Researcher: The target is the ribosomal silencing factor RsfS from Erysipelotrichaceae: MSELLNLVRHTLEEKLAENIVTIDIRNVNAYTDYYVICTAKNPRHANSLVEFVEKEVTKNGFDVRLREGERESTWVLIDINEVVVHIFTEDARNTYRLEALWADQPQETL

The starting design is an antibody Fv: VH: QVQLVQSGAEVKKPGASVKVSCKASGYTFTVHPINWMRQAPGQGLEWMGWILRYLGIATYADKFQGRVTFTLDTSISTAYMELSRLRSDDTAVYYCARGSEGDNAGPASLAIWGQGTLVTVSS VL: DVVMTQSPLSLPVTLGQPASISCRSSQSLLSSEGNNLLHWYLQKPGQSPQLLIYLASNRLSGVPDRFSGSGSGTDFTLKISRVEAEDVGVYYCMQVFQLPFTFGQGTKLEIK

Computed backbone of the complex, before any changes:
Amino acid sequence: MSELLNLVRHTLEEKLAENIVTIDIRNVNAYTDYYVICTAKNPRHANSLVEFVEKEVTKNGFDVRLREGERESTWVLIDINEVVVHIFTEDARNTYRLEALWADQPQETL
Amino acid sequence: QVQLVQSGAEVKKPGASVKVSCKASGYTFTVHPINWMRQAPGQGLEWMGWILRYLGIATYADKFQGRVTFTLDTSISTAYMELSRLRSDDTAVYYCARGSEGDNAGPASLAIWGQGTLVTVSS
Amino acid sequence: DVVMTQSPLSLPVTLGQPASISCRSSQSLLSSEGNNLLHWYLQKPGQSPQLLIYLASNRLSGVPDRFSGSGSGTDFTLKISRVEAEDVGVYYCMQVFQLPFTFGQGTKLEIK
């Protein structure tokens, strides 16, 4: 497990993200290696999670390629090159069903 | 000022394809999914699908699966909808739409709409 | 697919009088978070649709307070306490509970 992937998953767990799923898309995607998908309690928590992830990965020498999400967004993300983190409220996660789109790829629940 | 501006009206023959553009201005392009709807003359609205974020992840209503393709060109803040193998019952106004920034209104809370693009399919 | 049924399909109203539009879904739209995943739109003549009410009961910023939404589960209502001339158009409900998202047939509001 890569250092970045481990750092991201531990940060999300420590900050109380729920239902953390890692999807290995290396076989089907040239843009990134992994999606990490999790649930936040509300949009404010989702925004807080992305801020904590950015802070921790930057502190450990990783570059953030981009970050998207409004302060009231039900889906925010942060792109850390080899890992893209998707943070949803429960309703948004159920609506978008992002992990179902790659159901044929390796997935791991934390 | 937040806007979605669509390409102009088109007249097509059955069996052809059409590509409608939807250009965003005045805000961050990829934050909200771009939804595509259509409305046949005198009829109601129909959701065709959406394309998600800069990653270009598209989901299509089953009715359109295999005939429609959504794409993004983030460098020019433009989304595209291409519908192939056109039939006369594809004659409609096609809309792109998205949620607004700072509005936590749930999925497909479409506060911002393009002006619509009339596609006429006739022999 | 979730079928959305609106009534009435045509609604002539006298200026200043209340109006009520019903929307019924073929299944519950109540999410696990307790939200009713339904929106209301108005399409004025010759215009694109505009969002009025999100999540069944929340007015979008800038929408007059004479508009209100209510209901839960399968039965939803949009009310206009006092109809004004600018309220003319076709009203749509839209479920956003599951894909594909679906609209009601529309209710055409006219001043009589």

How does it sit on the target?

Modeller: All the structures and outcomes here are computed predictions, plausible but not verified by measurement. Binder residues carry HC or LC for heavy or light chain, the rest are the target's, and numbering is sequential along each chain.

HC L52 and HC Y54 lie against the target's strands, at W75 and at L66, L77 and D79 respectively. HC P33, HC W50 and HC P107 cover the helical T95 and Y96, while the first LC loop hydrogen-bonds to E90 and D91.

Researcher: Is binding predicted to improve with HC T30D, HC E101N and LC N35Y?

Modeller: No, it comes out worse. HC N101 removes a like charge near E70, but HC D30 introduces one beside E68, and LC Y35 loses the asparagine's hydrogen bond to D91. Either cost could outweigh the relief. The starting design remains the current lead.

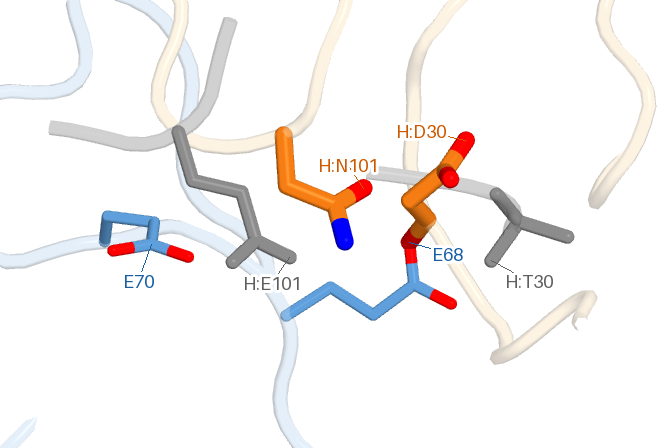
HC E101N and HC T30D near E68 and E70, with old side chains gray, new ones orange and target residues blue. The close-ups each come from a single predicted structure, whose polar contacts are dashed; a bond that most other predictions lack is treated as absent in the text.

Researcher: What is your estimate for HC L55G, HC A58T and LC L99Q?

Modeller: They strengthen binding, by this estimate. LC L99 only grazes T95, whereas glutamine hydrogen-bonds to the backbone of T95 and Y96. HC G55 gives up packing against Y31 and Y35, and HC 58 makes no steady contact either way. Elsewhere, HC P107 gains D91 and A92 and the HC A108 backbone bonds to Y96, though hydrogen bonds to D79 and the D91 backbone go. A closer fit on the helix may explain the gain, but no mutation is isolated. All three carry forward.

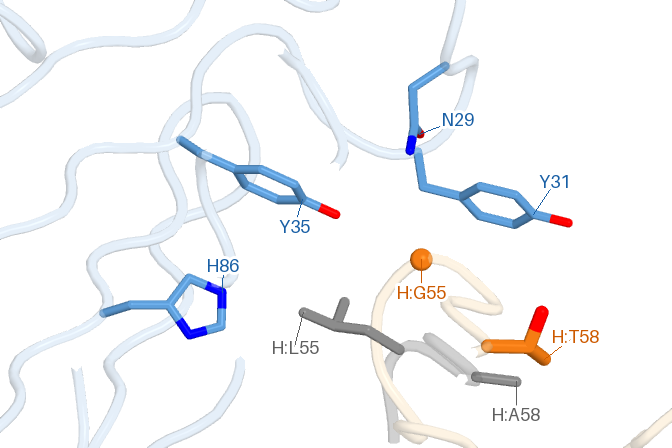
HC L55G and HC A58T, with target N29, Y31, Y35 and H86.

Researcher: Would ordering HC T30K, LC E33S and LC N35Y give me a better predicted binder?

Modeller: No, a worse one. HC K30 forms a salt bridge with E70, and LC S33 sheds a negative charge and hydrogen-bonds to E90 and D91. However, the glutamate's packing goes, and LC Y35 again forfeits the D91 bond. That makes LC N35Y a suspect, though it never appears alone.

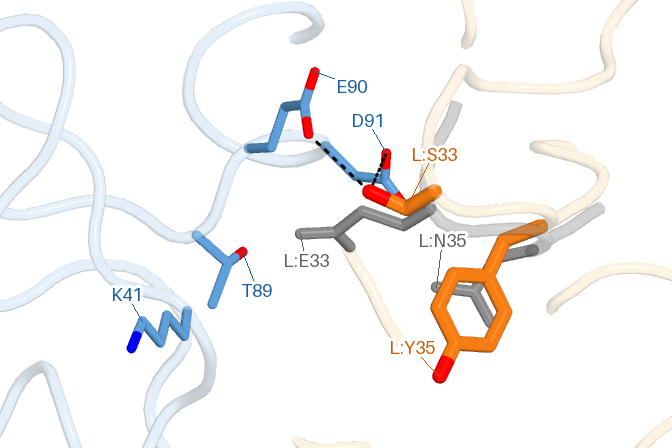
LC E33S and LC N35Y beside target E90 and D91.

Researcher: Does the modelled binder do better with HC F29Y and HC V31M?

Modeller: Yes, better. HC F29 hardly reaches E68, while tyrosine lies along E68, G69 and E70 and hydrogen-bonds to S73 and the W75 backbone. HC M31 keeps valine's contacts with W75 and L77 and trades a backbone bond to E68 for packing. HC Y54 also regains its D79 bond. This candidate becomes the current lead.

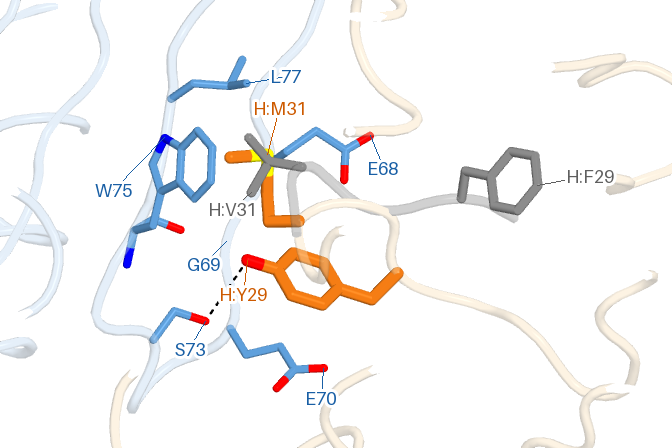
HC V31M and HC F29Y, with target E68, G69, E70, S73, W75 and L77.

Researcher: Do you expect HC H32F with HC L52G to strengthen, weaken or preserve binding?

Modeller: To weaken it greatly. HC 32 goes from no steady contact to brushing S73, while glycine removes the packing of HC L52 against W75. Uncovering that tryptophan is the likelier cost, and a salt bridge gained between HC R53 and E68 does not compensate.

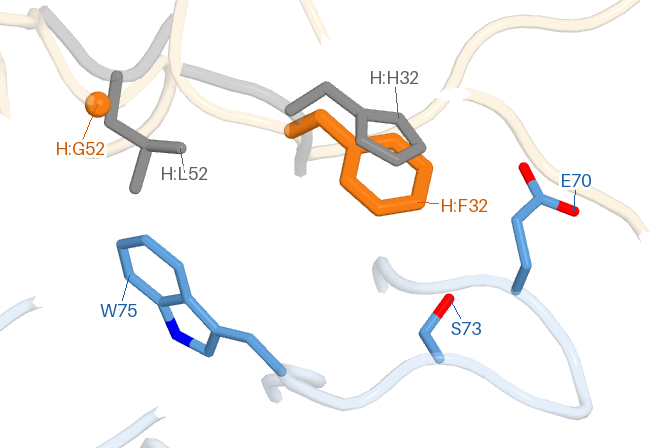
HC H32F and HC L52G near target E70, S73 and W75.

Researcher: Would HC E101Y with LC V96H be a better binder to order?

Modeller: No, a far worse one is predicted. HC Y101 removes the like charge by E70 and rests against S73. LC H96 keeps the backbone bond to T95 and adds packing. But HC P107 loses D91, A92 and T95, suggesting that the larger side chains displace its loop.

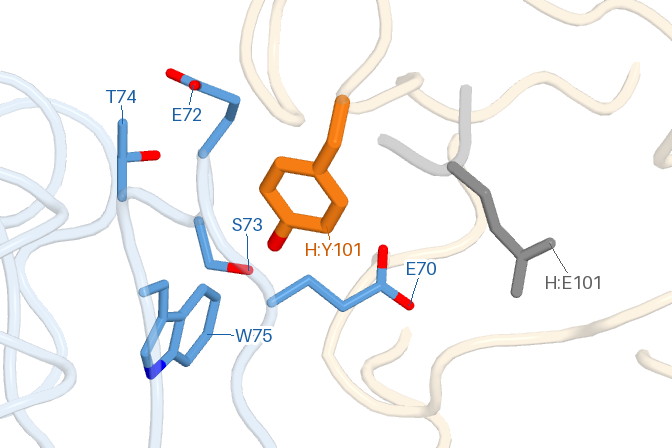
HC E101Y near target E70 and S73, with the old binder laid onto the new pose.

Researcher: Is predicted binding better with HC T59F and HC A108W?

Modeller: No, worse. HC 59 only skims L101 with either side chain. HC W108 keeps the backbone bond to Y96 and adds packing on D91, A92, T95 and Y96, but HC P107 loses T95 and LC L37 loses D91. The tryptophan seems to crowd out its neighbours.

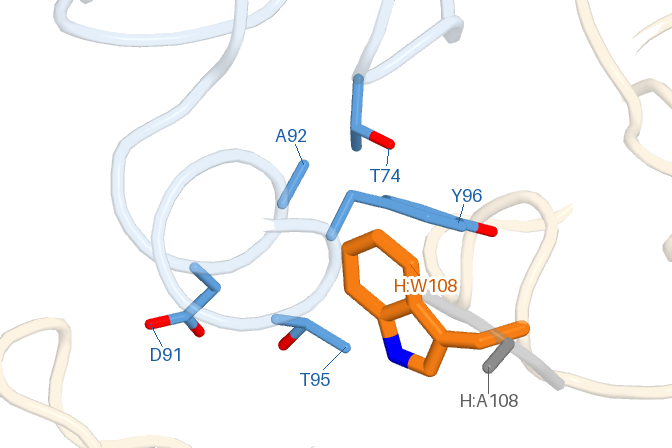
HC A108W, with target T74, D91, A92, T95 and Y96.

Researcher: How do you estimate HC W50I and HC P107Y affect binding?

Modeller: They weaken it sharply, by this estimate. HC I50 keeps Y96 but loses the tryptophan's contact with W75. HC Y107 touches T74 and D91, abandoning proline's hold on A92, T95 and Y96, and the LC V96 bond to T95 goes too. Both mutations plausibly loosen the central packing.

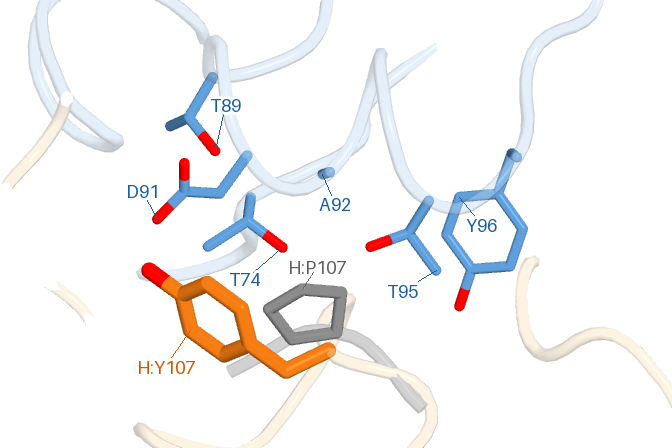
HC P107Y among target T74, D91, A92, T95 and Y96.

Researcher: Would ordering HC Y54W improve on the current lead?

Modeller: No, expect a worse binder. Tryptophan retains L66 and L77 and reaches E68, but loses tyrosine's packing and hydrogen bond with D79. HC Y29 also slips off E68 and G69. The larger ring may fit this site poorly.

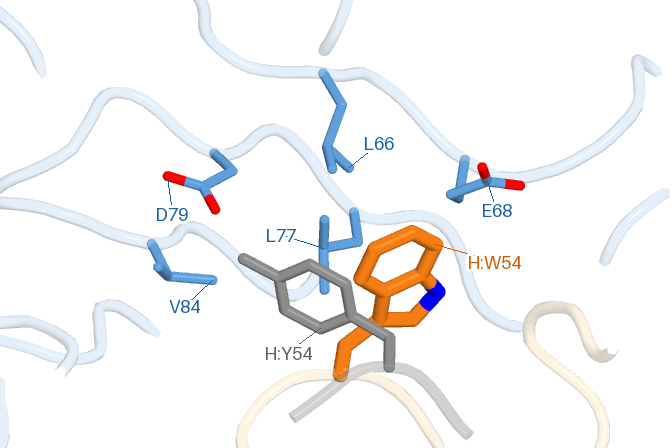
HC Y54W, with target L66, E68, L77, D79 and V84.

Researcher: Does LC L37M improve predicted binding?

Modeller: No, it is about the same. Methionine rests against D91 as leucine does, so this swap of similar hydrophobic side chains appears tolerated. The current lead keeps leucine.

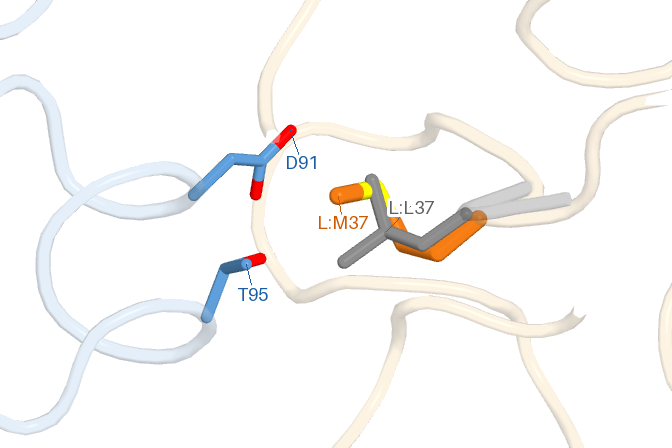
LC L37M beside target D91 and T95.

Researcher: What is your estimate for HC M31Q, HC W50E and HC Y54F?

Modeller: Much weaker binding, as modelled. HC Q31 keeps E68 but loses W75 and L77, HC E50 keeps Y96 but loses W75, and HC F54 lacks the hydroxyl that bonds to D79. Polar replacements probably suit the hydrophobic patch badly, though the three effects cannot be separated.

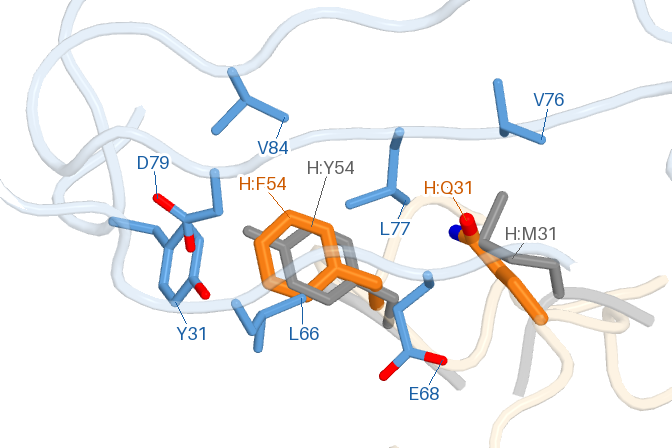
HC Y54F and HC M31Q, with target Y31, L66, E68, L77 and D79.

Researcher: Would I get a better binder by ordering HC P33M and HC L52I?

Modeller: No, a far worse one, by prediction. HC 33 still contacts W75 and Y96, and HC 52 still contacts W75, so their own contacts do not explain it. The cost may be indirect, since HC M31 loses W75 and HC Y29 loses E68 and G69.

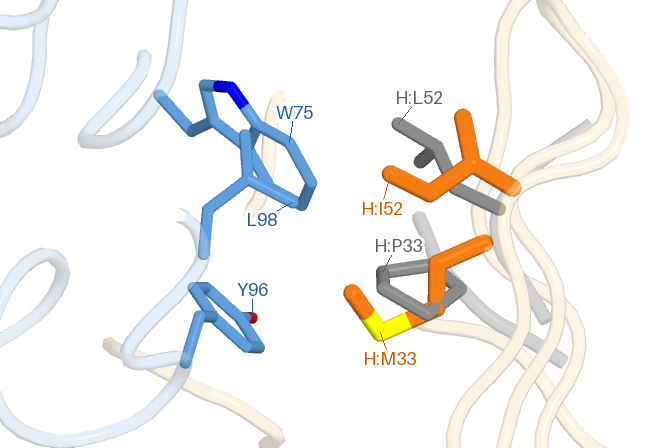
HC P33M and HC L52I near target W75, Y96 and L98.

Researcher: Is modelled binding better with HC G102Y and LC V96D?

Modeller: No, far worse. The HC G102 backbone bonds to E70, whereas tyrosine finds no lasting contact. HC P107 loses D91, and HC A108 its bond to Y96. LC D96 keeps the backbone bond to T95 but brings negative charge toward an acidic surface. That charge, or a loop that needs glycine's flexibility, could be responsible.

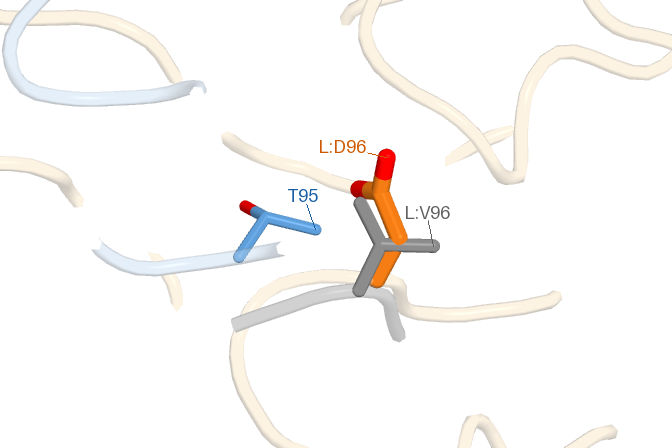
LC V96D beside target T95.

Researcher: Do you expect HC Y29H to strengthen, weaken or preserve binding?

Modeller: It preserves it, by this estimate. Histidine merely brushes E68, giving up tyrosine's packing and hydrogen bonds, so those seem to matter less than they look. This hints that HC V31M drove the earlier gain, without proving it. The current lead keeps tyrosine.

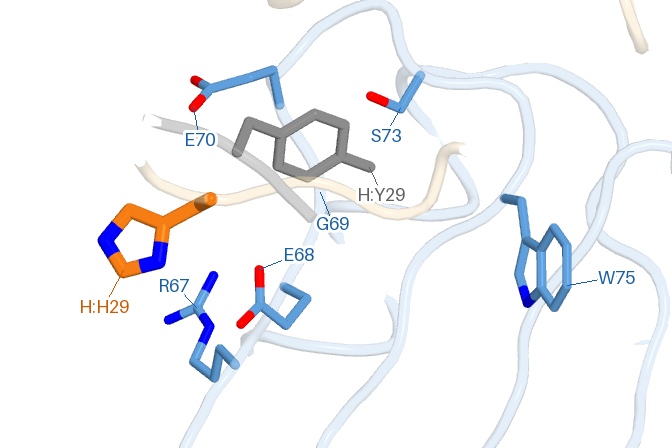
HC Y29H, with target E68, G69, E70, S73 and W75.

Researcher: Would a candidate with HC T30H, HC Y54K and LC Q99F be a better order?

Modeller: No, it is predicted to be far worse. In the current lead, HC T30 hydrogen-bonds to E68, HC Y54 to D79, and LC Q99 to the T95 and Y96 backbone. Phenylalanine's side chain cannot make such bonds, but the candidate cannot be placed reliably, so its contacts are unknown.

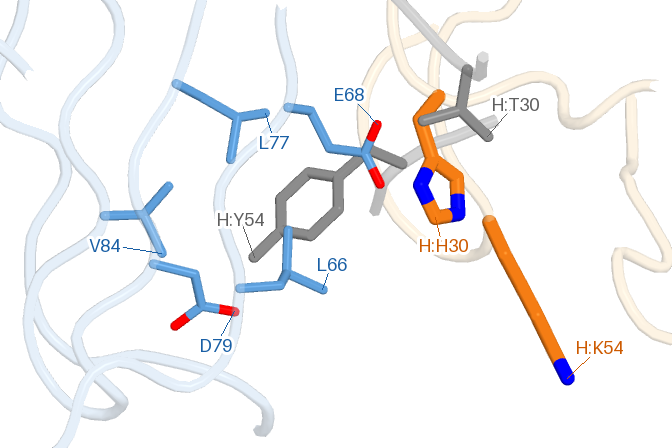
HC Y54K and HC T30H near target L66, E68, L77 and D79, with the candidate laid onto the earlier design's pose.

Researcher: Is the binder predicted to bind better with HC Y54H?

Modeller: Yes, better. Histidine keeps tyrosine's packing on L66, L77 and D79 and the D79 hydrogen bond, and adds Y31 and V84. A compact polar ring seems to suit this hydrophobic site with its acidic edge. The mutation is kept.

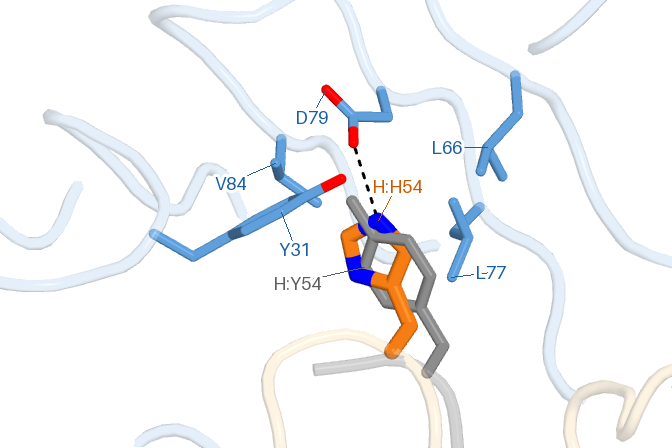
HC Y54H among target Y31, L66, L77, D79 and V84.

Researcher: Which design is best overall?

Modeller: The one combining HC F29Y, HC V31M, HC Y54H, HC L55G, HC A58T and LC L99Q. It is predicted to be far better than the start, with a confidently modelled interface: VH: QVQLVQSGAEVKKPGASVKVSCKASGYTYTMHPINWMRQAPGQGLEWMGWILRHGGITTYADKFQGRVTFTLDTSISTAYMELSRLRSDDTAVYYCARGSEGDNAGPASLAIWGQGTLVTVSS VL: DVVMTQSPLSLPVTLGQPASISCRSSQSLLSSEGNNLLHWYLQKPGQSPQLLIYLASNRLSGVPDRFSGSGSGTDFTLKISRVEAEDVGVYYCMQVFQQPFTFGQGTKLEIK

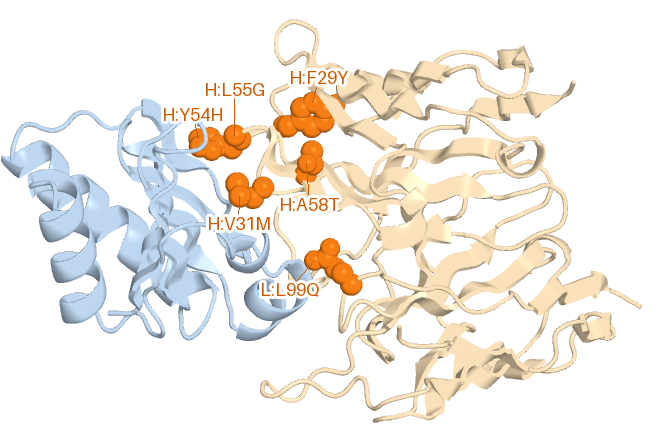
The final complex, with the target pale blue, the binder pale orange and side chains that differ from the start as orange spheres.

Researcher: What does this target want from a binder?

Modeller: The predictions favor hydrophobic cover over W75, L77 and Y96, supplied by HC M31, HC P33, HC W50 and HC L52. At HC 54 they favor a small ring that can bond to D79, and single mutations rank histidine above tyrosine above tryptophan. Along the helix, they favor compact HC P107 and HC A108, with amides at LC N35 and LC Q99 bonding to D91 and the backbone. Near E70, they favor glycine at HC 102.

HC 29 tolerates histidine and LC 37 methionine. The warnings come mostly from combined mutations and are less certain: avoid bulk in the third HC loop, histidine or aspartate at LC 96, and smaller or polar side chains over W75. No candidate that removes a like charge comes out ahead, so the predictions favor protecting the existing packing and hydrogen bonds first.